The target is the ribosomal silencing factor RsfS from Gammaproteobacteria: MDHVETLDWAALRDVVLASLEDMKAVDPVVLDVRGKTGITDIMVVASGNSGRHVKAIADRVVEDAREQGVRPLGVEGEDSAEWVLVDLGDVVVHVMGANTRELYRLERIWGIDDADSDASSADSSRA

The starting design is a minibinder of 82 residues: PSEREKEQYMQFIRWEAIRAKRRVERVGEKMSIKQLEAFIGMVEELIDSAKLFPPEDMREALKVFEGVKARLEYLLAEKKAQ

Computed backbone of the complex, before any changes:
């Protein structure tokens, strides 16, 4: 078996979700993008109330992943803390300020909306 | 969009270039044909997005995406020849 990951994506996703809950991240969402983008298997998106909160959430995700034997492949955006990306390989985590998250709506950028995603997901979305 | 919003989106594109390179280097050889095709498609969409901005701002990201796309196309051709 591949020696690169010590957890499968589902267990890693659950570690991340627990980290987000502990840090009181706002509105966490899990997007299953297997077979849709190729760049990762699972995308997790959540918000923080401030730059400090965003950074603290991202730091906790890194710490908890490391406790499970998963070292981040990279962490981006820590300096501004408006949008921090934690790349765990099969799981990628985006932690954003609420305004940044609303503006970009990552799930629409990659066309990974579920079957109930609708015409209102256009750039002027009312959701 | 404001100048701040444009800068954040360009930075996102730059991060995705880094991640795409990282991903293809780590697991590209293990990807299925369908995964490779999906990855190429996503890279092409990111290239198109990057081209909406001044070339001087996106030059390095575009170079990275072009390299990733070339690698993915090579891997896809190899997989189809098996």
């Amino acid at each position: 078996m591949d020696h690169v990951e010590t957890l499968d994506w589902a267990a890693l996703r659950d570690v991340v979700l627990a980290s987000l809950e502990d840090m009181k991240a706002v509105d966490p969402v899990v997007l299953d993008v297997r077979g849709k983008t190729g760049i990762t298997d699972i995308m997790v998106v959540a918000s923080g109330n401030s730059g400090r909160h965003v950074k603290a959430i991202a730091d906790r995700v890194v710490e908890d992943a490391r406790e499970q034997g998963v070292r981040p492949l990279g962490v981006e955006g820590e300096d501004s803390a408006e949008w921090v990306l934690v790349d765990l390989g099969d799981v990628v985590v985006h932690v954003m300020g609420a305004n940044t998250r609303e503006l970009y709506r990552l799930e629409r950028i990659w066309g990974i909306d579920d079957a109930d995603s609708d015409a209102s997901s256009a750039d002027s979305s009312r959701a | 969009p404001s100048e701040r919003e444009k800068e954040q989106y360009m930075q996102f594109i730059r991060w995705e270039a880094i991640r795409a390179k990282r991903r293809v280097e780590r697991v590209g050889e293990k990807m299925s044909i369908k995964q490779l095709e999906a990855f190429i498609g996503m890279v092409e969409e990111l290239i198109d997005s990057a081209k909406l901005f001044p070339p001087e701002d996106m030059r390095e990201a575009l170079k990275v995406f072009e390299g990733v796309k070339a690698r993915l196309e090579y891997l896809l051709a190899e997989k189809k020849a098996q």

The site on RsfS centers on a hydrophobic surface, built from strand residues W83, L85 and V92, helix residues L106, I109 and W110, and loop residue I39. The acidic target residues D41, E76, E82, D87 and D90 lie around it. The binder lays helix 1 across this surface, with F12 and W15 against the hydrophobic side chains and R4, R19, R22 and R23 paired with the acids, while helix 2 meets the target loop around T37. All structures and binding outcomes here are computational estimates, and none has been measured.

Each round mutates the parent sequence, meaning the best design so far. The first combines R19N, R23F and E45Y, and the calculation strongly disfavors it. In the parent, R19 forms a salt bridge with target D87, while R23 pairs with target D41 and D90 and hydrogen bonds to the backbone of G38 and I39. Binder E45 only grazes target I109. The variant cannot be placed reliably on the target. Removing positive charges beside an acidic patch is a plausible cause, but the three mutations cannot be judged separately.

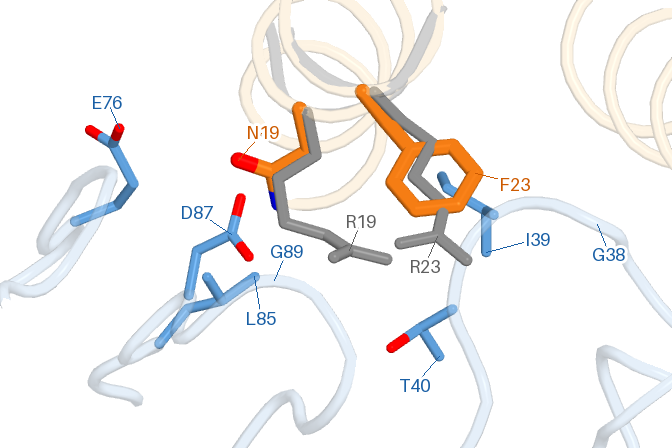
R19N and R23F laid onto the parent's pose, with old side chains in gray, new ones in orange and target residues, including G38, I39 and D87, in blue. Here and below, any dashes link polar atoms that lie close in one sampled model; the text goes by what most predictions agree on, which may be fewer bonds.

Round 2 tries Q8L, which is favored. The glutamine in helix 1 rests against target W83 and Y104, and the leucine against W83 and T100. A nonpolar side chain probably suits this aromatic neighborhood better than an amide that must shed water to enter it. Q8L joins the parent sequence.

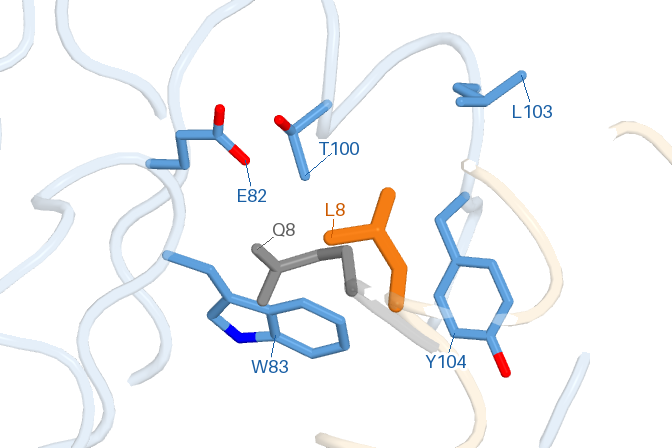
Q8L beside target W83, T100, L103 and Y104.

In round 3, E45W leaves the prediction about the same. The glutamate in helix 2 has no consistent partner on the target, whereas the tryptophan reaches target I109 and W110. Added contact does not necessarily improve a design, and E45 stays.

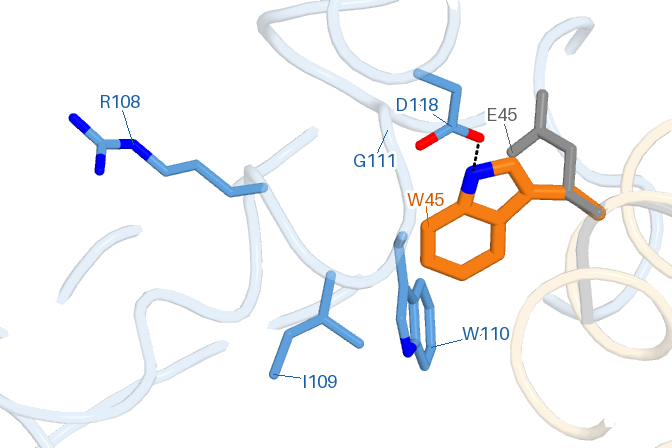
E45W near target I109 and W110, with the old binder laid onto the new pose.

E16V, in round 4, is heavily disfavored. Binder E16 makes only glancing contact with target I39, L85 and W110, yet the valine variant has no dependable predicted placement. The contacts do not explain so large an effect, although valine's poor fit to helical backbones may contribute.

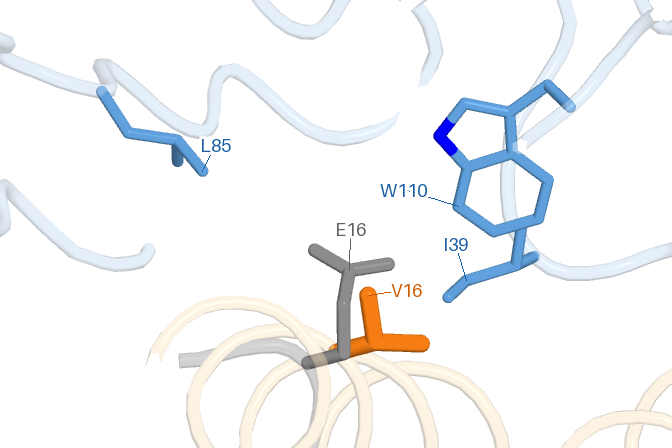
E16V with target I39, L85 and W110.

Round 5 makes W15F, and the calculation disfavors it. The smaller ring still meets target E76, W83 and L85 but no longer reaches G77. Nearby, binder R19 loses target I39 and its salt bridge to D87, and binder R23 loses its hydrogen bond to target G38. These neighboring losses may be what matters, outweighing new contacts made by binder L8 and I18.

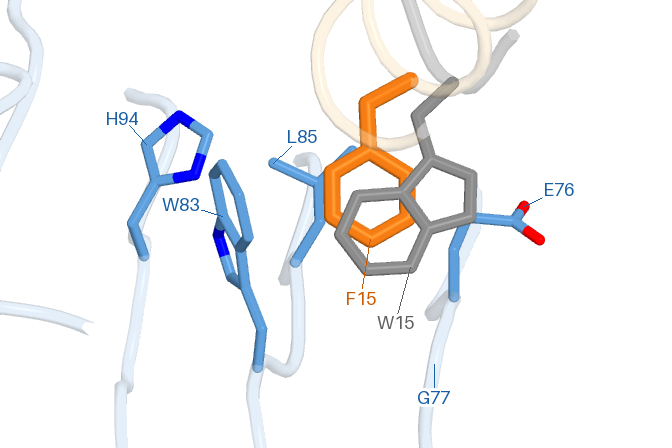
W15F among target E76, G77, W83 and L85.

Round 6 brings together R4Y, I18K and R22N, a set that is disfavored. The new K18 forms a salt bridge with target E76. However, the bridges from binder R4 to target E82 and from binder R22 to target E76 and D87 disappear, and Y4 and N22 hardly reach the target. The new charge pair seemingly cannot replace the old ones, though no single mutation can be blamed.

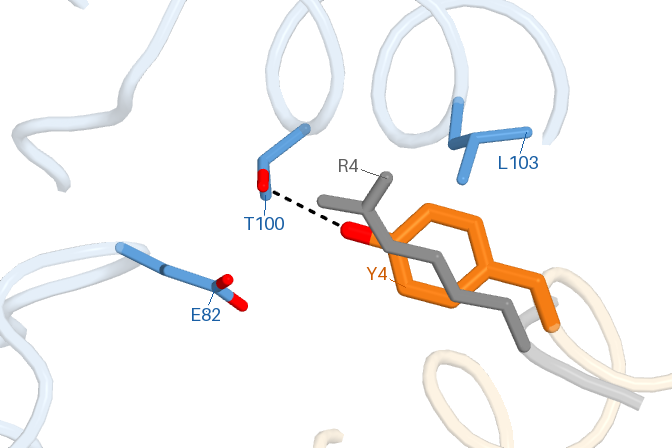
R4Y next to target E82, T100 and L103.

The calculation strongly disfavors W15Q in round 7. The parent's tryptophan spreads over target E76, G77, W83 and L85, and with glutamine no trustworthy complex emerges. Glutamine can donate a hydrogen bond as tryptophan can, but it lacks the broad ring that these strands appear to need.

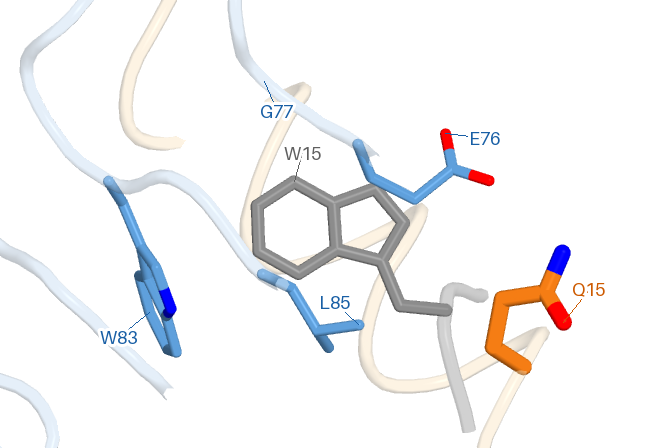
W15Q with target E76, G77, W83 and L85.

Round 8 tests W15N, which is also strongly disfavored. Asparagine is shorter still, and again the binder has no well-defined position. A small polar side chain presumably cannot cover target W83 and L85. The parent sequence still carries only Q8L.

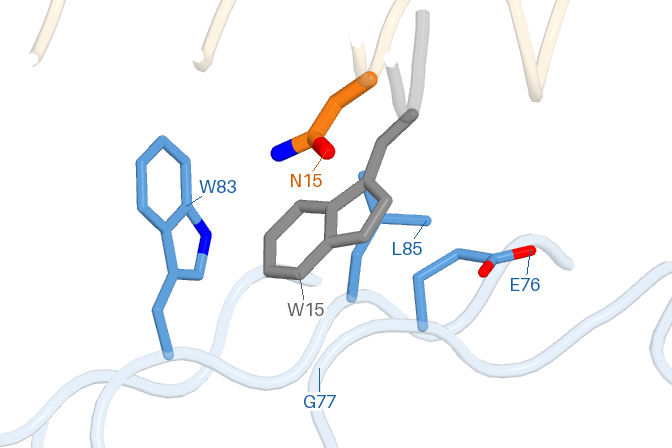
W15N facing target E76, G77, W83 and L85.

Round 9 introduces R19L, and the calculation strongly favors it. Leucine keeps the arginine's contacts with target I39, L85, D87 and V92 while giving up the salt bridge to D87. This spot is largely hydrophobic, so burying a charge there may cost more than the bridge repays. Elsewhere, binder L8 gains target L103 and Y104 and binder Y9 gains target I109, while binder F12 loses target W83 and binder R23 loses its hydrogen bond to target I39. R19L is carried forward.

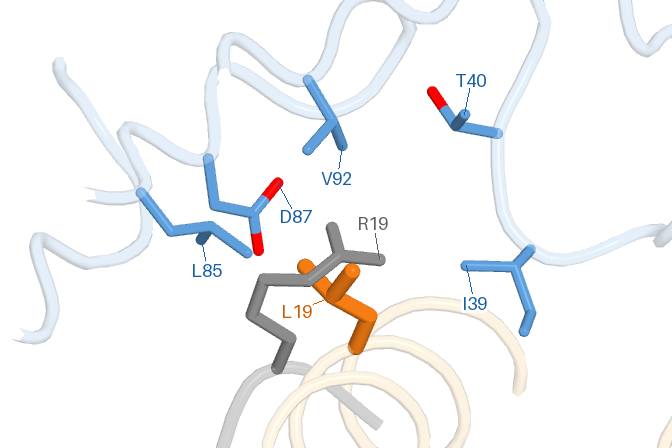
R19L among target I39, L85, D87 and V92.

E5L, Q11V and R23Y come together in round 10 and are heavily disfavored. In the parent, E5 touches target L103 and Q11 touches target W83, while R23 bridges to target D41 and D90 and hydrogen bonds to the G38 backbone. The variant yields no reliable binding arrangement. As in round 1, an aromatic residue replaces R23, which casts suspicion on that change without isolating it.

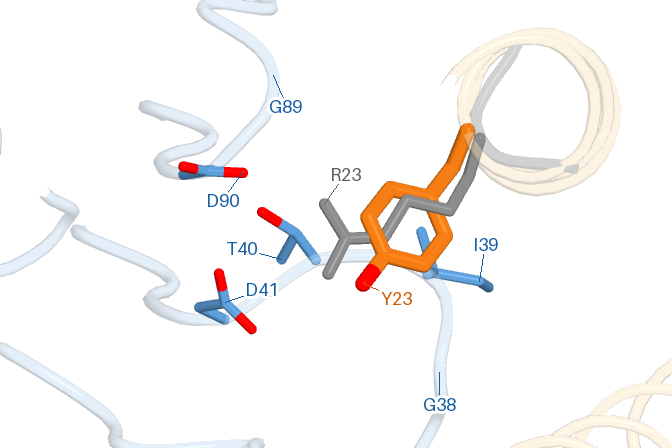
R23Y laid onto the parent's pose, near target G38, D41 and D90.

In round 11, A38I is favored by the calculation. The alanine in helix 2 only brushes target G35 and K36, whereas isoleucine lies against G35, K36 and T37. The larger side chain likely fills space along this loop. Although binder Q11 loses contact with target W83, A38I enters the parent sequence.

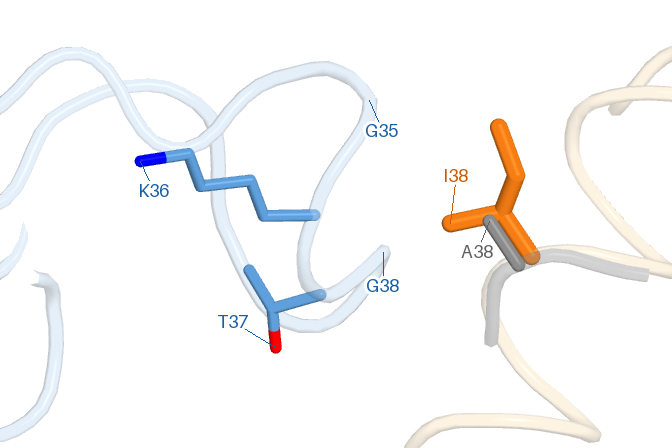
A38I along target G35, K36 and T37.

Round 12 tries L19F, which is strongly disfavored. Phenylalanine retains target L85, D87 and V92 but exchanges I39 for E76, and a new salt bridge from binder R26 to target D90 does not rescue the design. Hydrophobicity alone seems insufficient at position 19, where a rigid ring may fit less well than leucine.

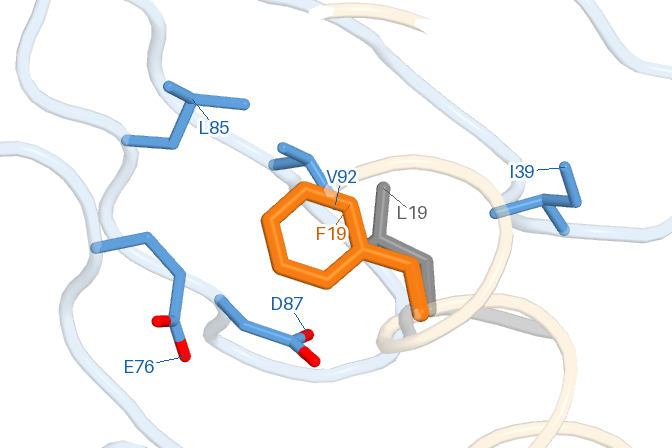
L19F with target I39, E76, L85, D87 and V92.

Round 13 combines Y9H, I38V and M42A, and the calculation favors the set. Binder H9 stays against target Y104 and adds a hydrogen bond to it, giving up the tyrosine's contact with I109. Binder V38 keeps target G35, K36 and T37, and binder A42 keeps target T37 but lacks the methionine's reach to W110. The hydrogen bond or an easier fit of smaller side chains could be responsible, and the credit cannot be divided. All three mutations are carried forward.

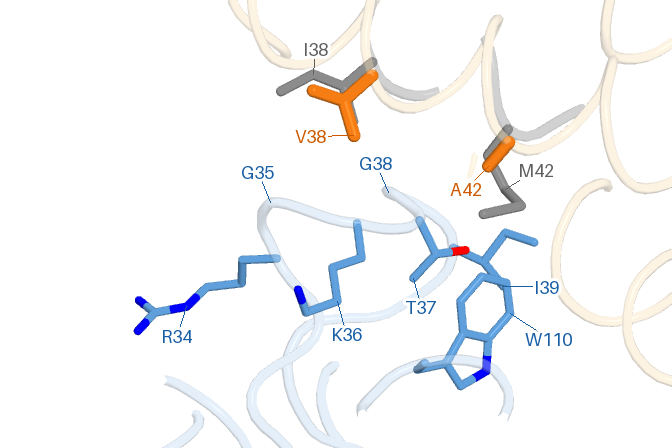
I38V and M42A beside target G35, K36, T37 and W110.

L19E, in round 14, is heavily disfavored. Glutamate holds none of the leucine's contacts with target I39, L85, D87 and V92, and the binder shifts. Its L8, H9 and R26 lose interactions with target L103, Y104 and L73, respectively, while its F12 picks up target H94. A negative charge is probably doubly unwelcome here, among hydrophobic residues and next to target D87.

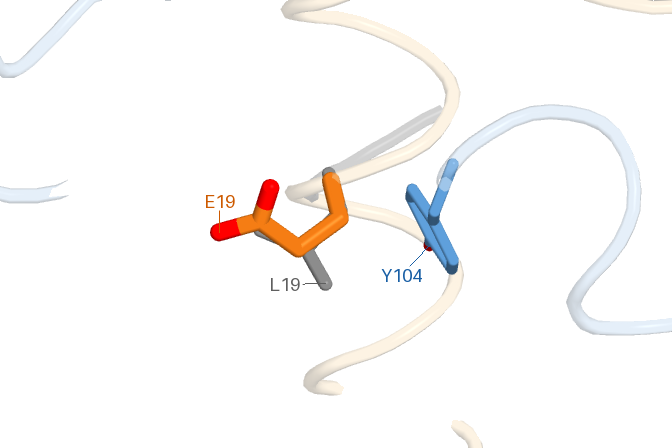
L19E with target Y104, the old binder laid onto the new pose.

Round 15 applies W15F to the current parent sequence, and the calculation is about neutral. Phenylalanine again keeps target E76, W83 and L85 and loses G77. Binder Q11 and I18 gain contacts, while binder L19 loses target I39 and binder R23 loses target T40 and D90. The same mutation was disfavored in round 5, so its effect depends on the surrounding sequence, perhaps because position 19 no longer has a salt bridge to lose. W15 is retained.

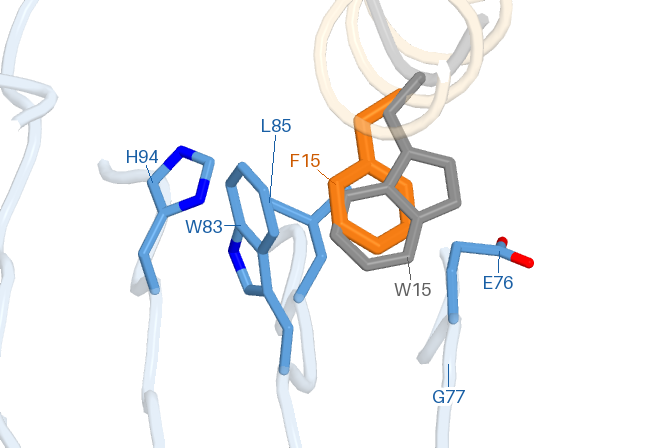
W15F against target E76, G77, W83 and L85.

In round 16, R23K is neither favored nor disfavored. Lysine preserves the hydrogen bond to target G38 and the salt bridge to D41, but not the contacts with I39, T40 and D90. Binder R26 trades target L73 for a hydrogen bond to the G89 backbone, and binder L19 and V38 lose some contact. A positive hydrogen bond donor may be the main requirement at position 23. The parent keeps its arginine.

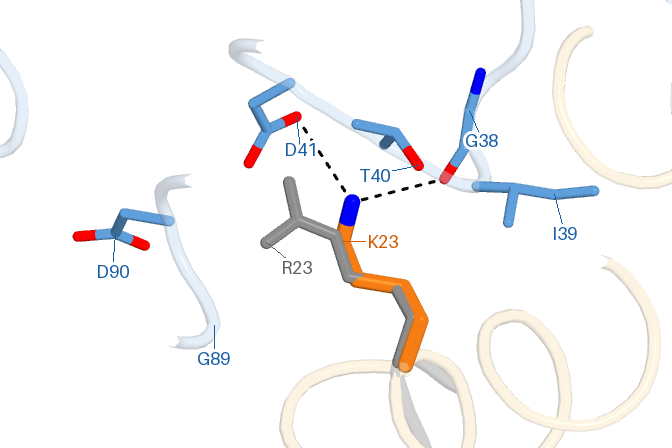
R23K near target G38, I39, T40, D41 and D90.

R26E makes little difference to the prediction in round 17 and is not adopted. Either side chain leans on target L73, although binder R23 loses target T40 and its hydrogen bond to G38. Tolerance of a charge reversal suggests that charge matters little at position 26.

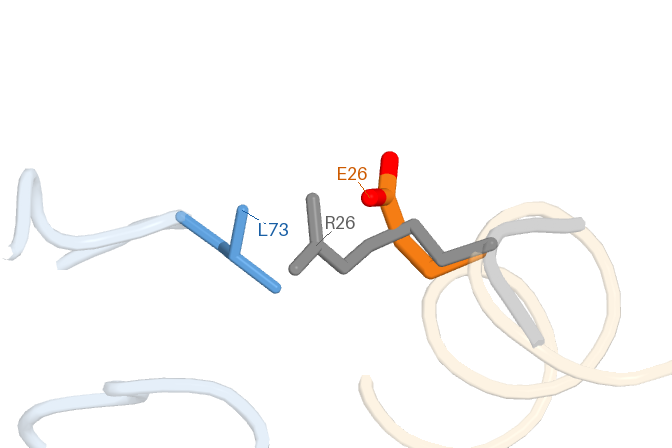
R26E beside target L73.

The best design is the one from round 13, which the calculation strongly favors over the start. It carries Q8L, Y9H, R19L, A38V and M42A: PSEREKELHMQFIRWEAILAKRRVERVGEKMSIKQLEVFIGAVEELIDSAKLFPPEDMREALKVFEGVKARLEYLLAEKKAQ

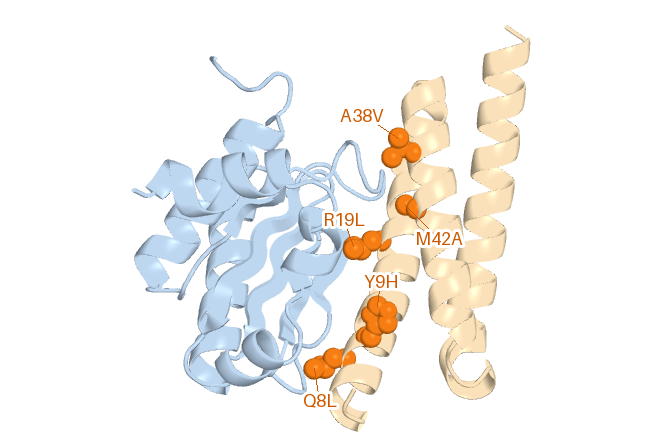
The whole final complex, with the target in pale blue, the binder in pale orange and the side chains that differ from the start as orange spheres.

Against RsfS, the predictions favor a helix with well-fitted nonpolar side chains over the hydrophobic surface and positive charges at its acidic edge. On the binder, that means leucine at 19 among target I39, L85 and V92, leucine at 8 beside target W83, and an aromatic ring at 15, where tryptophan is the safer choice. Binder F12, never varied, covers target L106, I109 and W110. Arginine or lysine suits position 23 near target D41, and binder R4 and R22 supply further salt bridges, though neither is tested alone. On helix 2, isoleucine or valine at 38 suits the target loop from G35 to T37.

The predictions disfavor a charged residue or phenylalanine at 19, a polar amide at 15, valine at 16, and combinations that strip the arginines from the acidic edge. They show no benefit from tryptophan at 45 or a reversed charge at 26.